# Mutations at a nanobody's interface with a Brevibacillus MarR regulator

The binder covered a surface of strands, loops and neighboring helices on a MarR family winged helix-turn-helix transcriptional regulator from Brevibacillus. All structures and binding effects described here were computed, and none was measured.

Target sequence: MPFPSDVLLAISKRMTDSSWEILQILKSKESLAILDLMALSQLKQSKFSTELARLDGAALIEQQKDPKDNRRIFVSINENGLAIMSYRS

Starting nanobody (VHH): QVQLQESGGGLEQAGDSLRLSCAASGLSISIKSFGWFRQAPGKEREFVAYIRGSDGSTYYTNSVKGRFTISRDNAKNTVYLQMNSLKPEDTAVYYCARKLGGGDPRSVEGYYYWGQGTQVTVSS

Numbering is sequential along each chain, without an antibody scheme. Initially, the binder's CDR1 met target E30, E62, N78, E79 and L82, its CDR2 converged on E30, and its CDR3 spanned S31, Q64, D66 to K68 and F74. Each candidate was built on and compared with the parent sequence, the best design up to that point.

## L100N

With L100N in CDR3, the complex was predicted to form less readily. Leucine had packed against target F74, whereas the candidate had no reliable binding orientation. The polar amide was probably a poor partner for that aromatic ring.

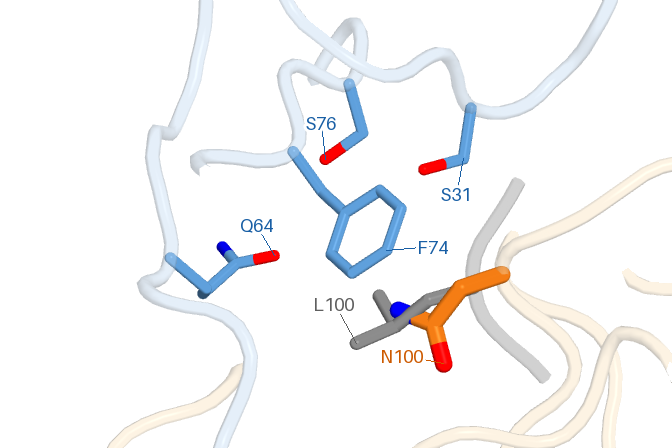
L100N near target Q64 and F74, with the old side chain gray, the new one orange and target residues blue. Only one of the repeated predictions is pictured each time, with dashes for its possible hydrogen bonds; the text follows the consensus of the predictions, so the two can differ.

## Y111K

With Y111K present in CDR3, the modelled hold on the target was about the same. Tyrosine had only grazed target K68. Lysine lay against D66 and F74 and formed a salt bridge with D66, but approached the positive R72. Binder R98 also lost its hydrogen bond to target Q64, and binder Y112 left D66 and P67, so gains and losses may have cancelled.

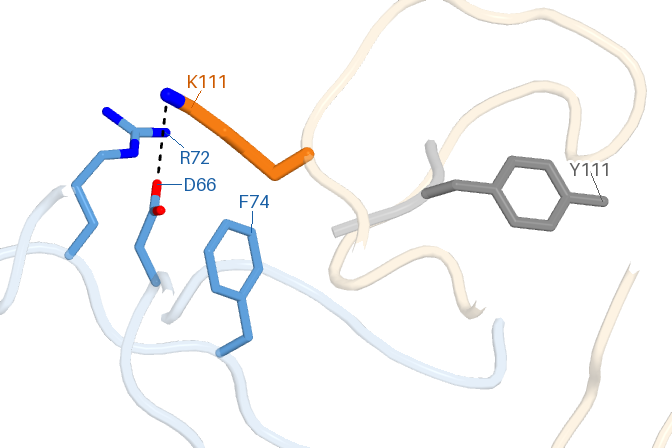
Y111K near target D66, R72 and F74, with the old binder laid onto the new pose.

## L100W+Y112M

L100W+Y112M was flagged for a predicted affinity loss. Both original CDR3 side chains had contacted target F74, and Y112 had also covered D66, P67 and K68. The candidate could not be placed with confidence. Either tryptophan's bulk or the missing tyrosine ring could have been responsible.

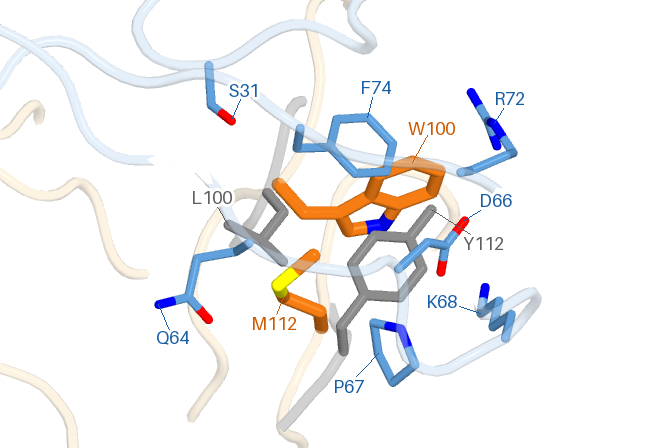
L100W+Y112M near target D66, P67 and F74.

## S30R+E109K

For S30R+E109K, computed affinity was neither clearly raised nor lowered. In CDR1, arginine replaced serine's hydrogen bond to target E79 with a salt bridge, while CDR3 position 109 lacked persistent contact before and after. The cost of desolvating the charges may have offset their attraction.

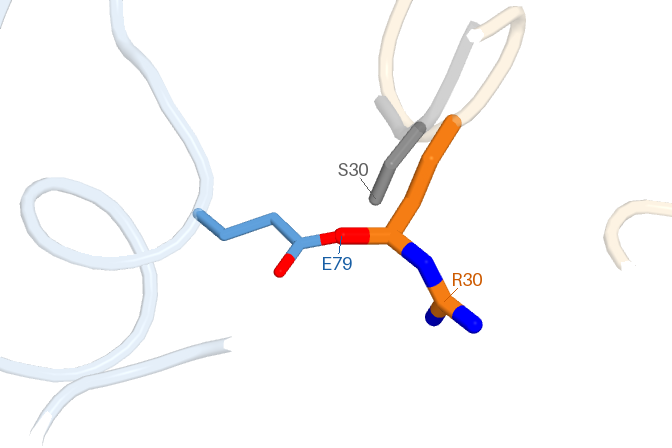
S30R near target E79.

## E109G

E109G was expected to leave binding much as it was. Neither glutamate nor glycine engaged the target consistently, which suggested that this side chain contributed little.

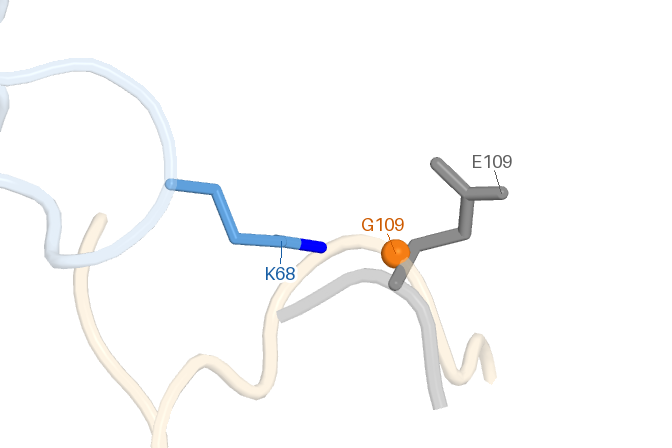
E109G near target K68.

## S54E+G101L

After S54E+G101L, the complex was predicted to form less readily, and its arrangement was uncertain. CDR2 S54 had hydrogen-bonded to target E30, and the backbone of CDR3 G101 to target S31. Glutamate may have repelled E30, or leucine may have disturbed the backbone contact.

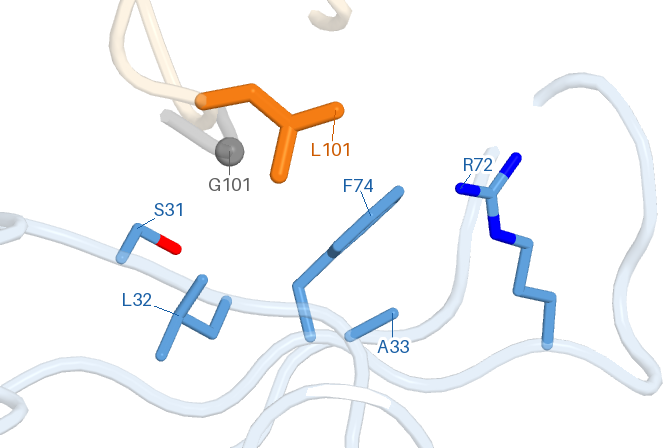
G101L near target S31, L32 and F74.

## S107D

With S107D in CDR3, the predicted grip held roughly steady. Neither side chain kept contact with the target, so the added charge apparently had little to act on.

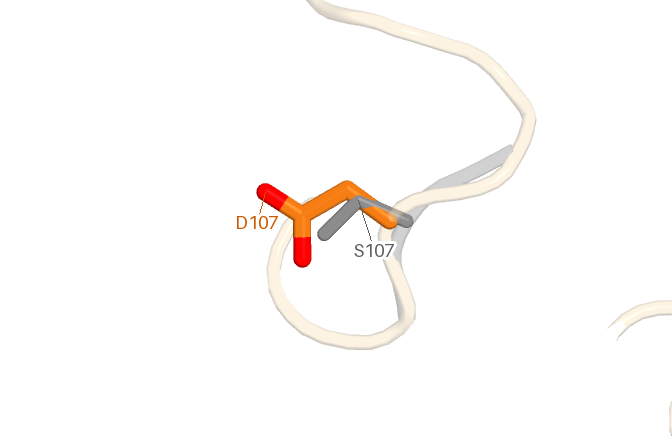
S107D, with no target residue close enough to be drawn.

## G53A+G101L

G53A+G101L registered as a computed affinity loss. CDR2 G53 had brushed target E30, and G101 had bonded to target S31. No dependable pose emerged. Both mutations added bulk and restricted the backbone, and their effects could not be separated.

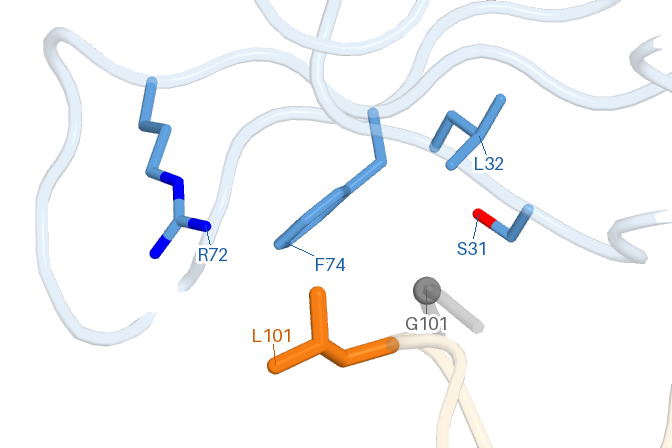
G101L near target S31, L32, R72 and F74.

## I31D

For I31D in CDR1, modelled affinity fell below that of the parent sequence. Isoleucine had rested against target N78, E79 and L82, while the aspartate candidate had no well-defined placement. A carboxylate was probably ill suited to a site between a leucine and another acid.

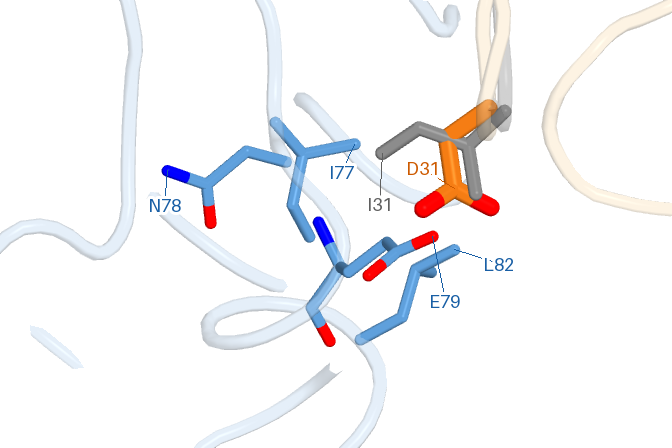
I31D near target N78, E79 and L82, with the variant laid onto the earlier design's pose.

## I31V+P105Y

I31V+P105Y was expected to improve binding and became the parent sequence. The smaller, still hydrophobic valine kept the contacts with target N78, E79 and L82. CDR3 position 105 had no lasting target contact as either residue. The contacts did not explain the gain, and neither mutation was tested alone.

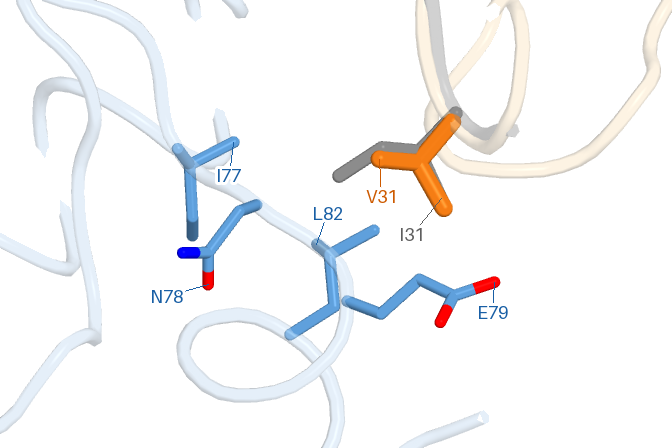
I31V near target N78, E79 and L82.

## G101L+Y112G

With G101L+Y112G, the complex was predicted to form far less readily, and no trustworthy pose remained. The mutations altered the residue bonded to target S31 and removed the ring covering D66, P67 and F74. Disturbing both CDR3 anchors together may have accounted for the size of the loss.

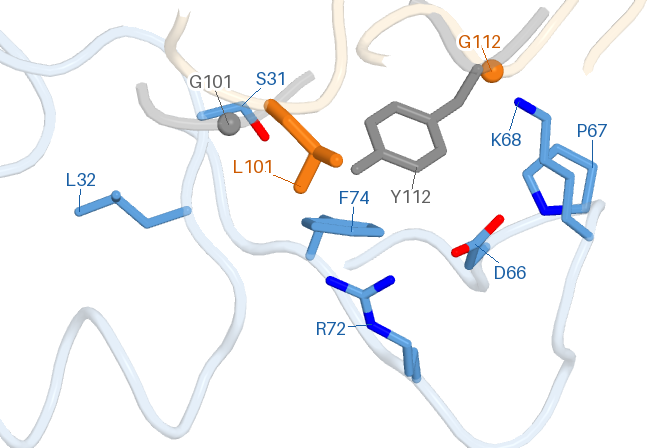
G101L+Y112G near target S31, D66, P67 and F74.

## G101W

With G101W alone, the modelled hold loosened. Glycine's backbone had bonded to target S31, but the tryptophan candidate could not be positioned reliably. This loss, like those involving G101L, suggested that the close backbone approach left little room for a large side chain.

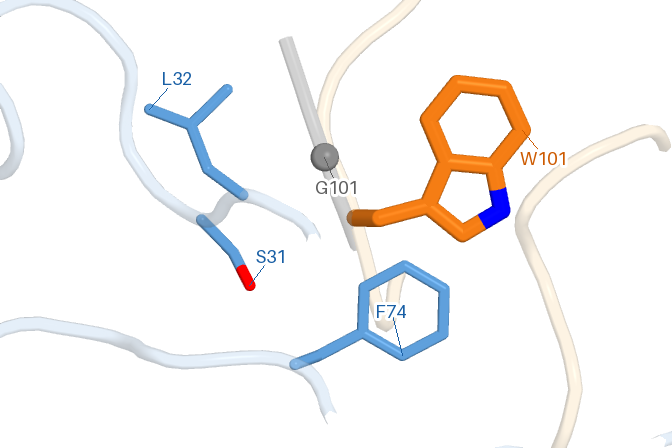
G101W near target S31, L32 and F74.

## G101L+Y112Q

G101L+Y112Q was marked as a predicted affinity loss. The contacts with target S31, D66, P67 and F74 gave way to an uncertain pose. The decline was smaller than with G101L+Y112G, perhaps because glutamine retained some of tyrosine's bulk.

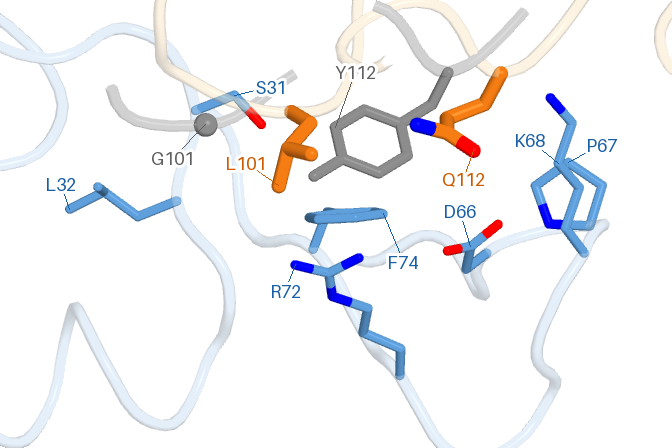
G101L+Y112Q near target S31, D66, P67 and F74.

## G102D

For G102D in CDR3, computed affinity rose, and the candidate became the parent sequence. Glycine had by then only skimmed target K29, S31 and L32. Aspartate packed against L32, although it also came near the negative D36. The added packing, or a less flexible loop, may have outweighed that repulsion.

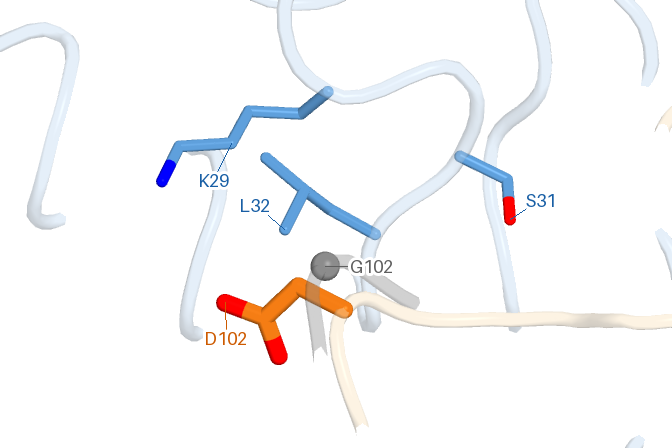
G102D near target K29, S31 and L32.

## S30N+L100F

S30N+L100F was expected to weaken binding greatly. Asparagine kept the hydrogen bond to target E79, and phenylalanine contacted Q64 as well as F74. Binder Y113 traded its hydrogen bond to the target K65 backbone for one to Q64, and binder D102 was no longer near target D36. The larger ring may have shifted CDR3, but these contacts did not account for so large a loss, and neither mutation was isolated.

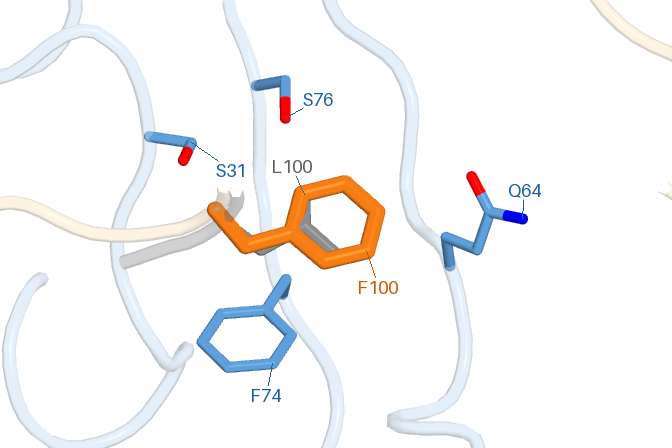
L100F near target Q64 and F74.

## Y112F+Y113R

After Y112F+Y113R in CDR3, the complex was predicted to form less readily. Phenylalanine still covered target D66, P67 and F74 but lacked the hydroxyl to keep Y112's hydrogen bond to R72. Y113 had bonded to the K65 backbone and packed against P67, whereas arginine only grazed Q64. Either loss could have contributed.

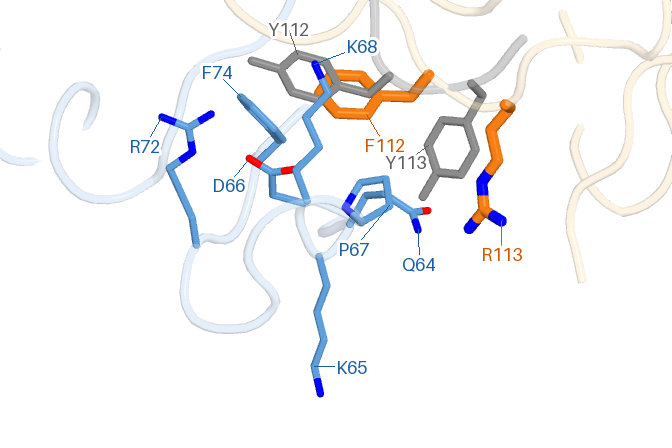
Y112F+Y113R near target K65, P67, R72 and F74.

## S54V+S107D

With S54V+S107D, the modelled hold tightened, and both mutations were kept. In the parent sequence, S54 had made only glancing contact with target K27, E30 and L82. Valine packed against E30, plausibly along its aliphatic portion, while position 107 still made no sustained contact. S107D alone had changed little in an earlier background, which pointed to S54V without proving it.

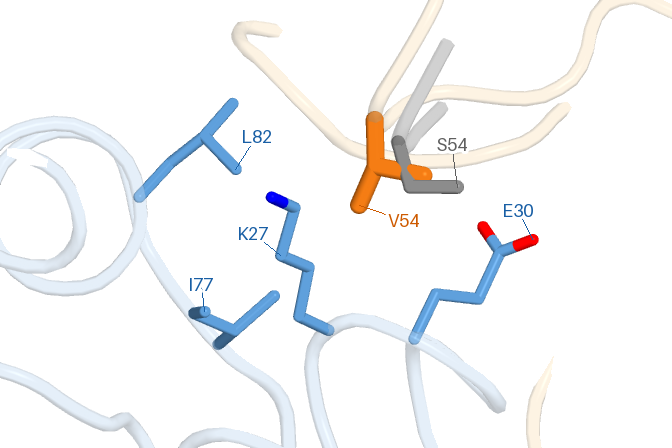
S54V near target K27, E30 and L82.

## The final design and the target's preferences

The best design carried I31V+S54V+G102D+P105Y+S107D. It was predicted to bind far better than the starting nanobody, with a confidently modelled interface.

Final sequence: QVQLQESGGGLEQAGDSLRLSCAASGLSISVKSFGWFRQAPGKEREFVAYIRGVDGSTYYTNSVKGRFTISRDNAKNTVYLQMNSLKPEDTAVYYCARKLGDGDYRDVEGYYYWGQGTQVTVSS

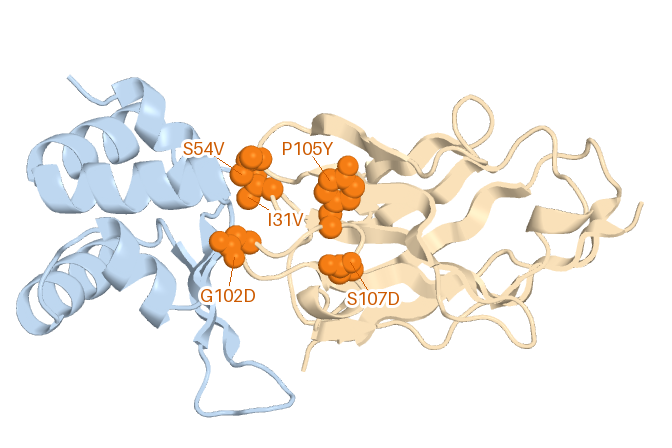
The final complex, with the target pale blue, the binder pale orange and side chains that differ from the start as orange spheres.

In CDR1 and CDR2, the predictions favored polar partners for the target's acids, supported by compact hydrophobic residues. Binder S33, Y50 and R52 engaged target E30, K32 paired with E62, and S30 bonded to E79, although only S30 among these was varied. Binder V31 rested on target N78, E79 and L82, and V54 on E30.

In CDR3, the predictions favored leucine at 100 against target F74, glycine at 101 beside S31, and aspartate at 102 against L32. They also favored keeping the tyrosines at 112 and 113, which packed around target P67 and bonded to R72 and the K65 backbone, respectively. Binder R98, which was never varied, bonded to target Q64.

The clearest changes to avoid were an acid at binder position 31, a small polar residue at 100 and bulk at 101. Aromatics at 100 and replacements of Y112 appeared only in paired mutations, all predicted to weaken binding. Candidates with new salt bridges to target D66 or E79 showed no net computed benefit.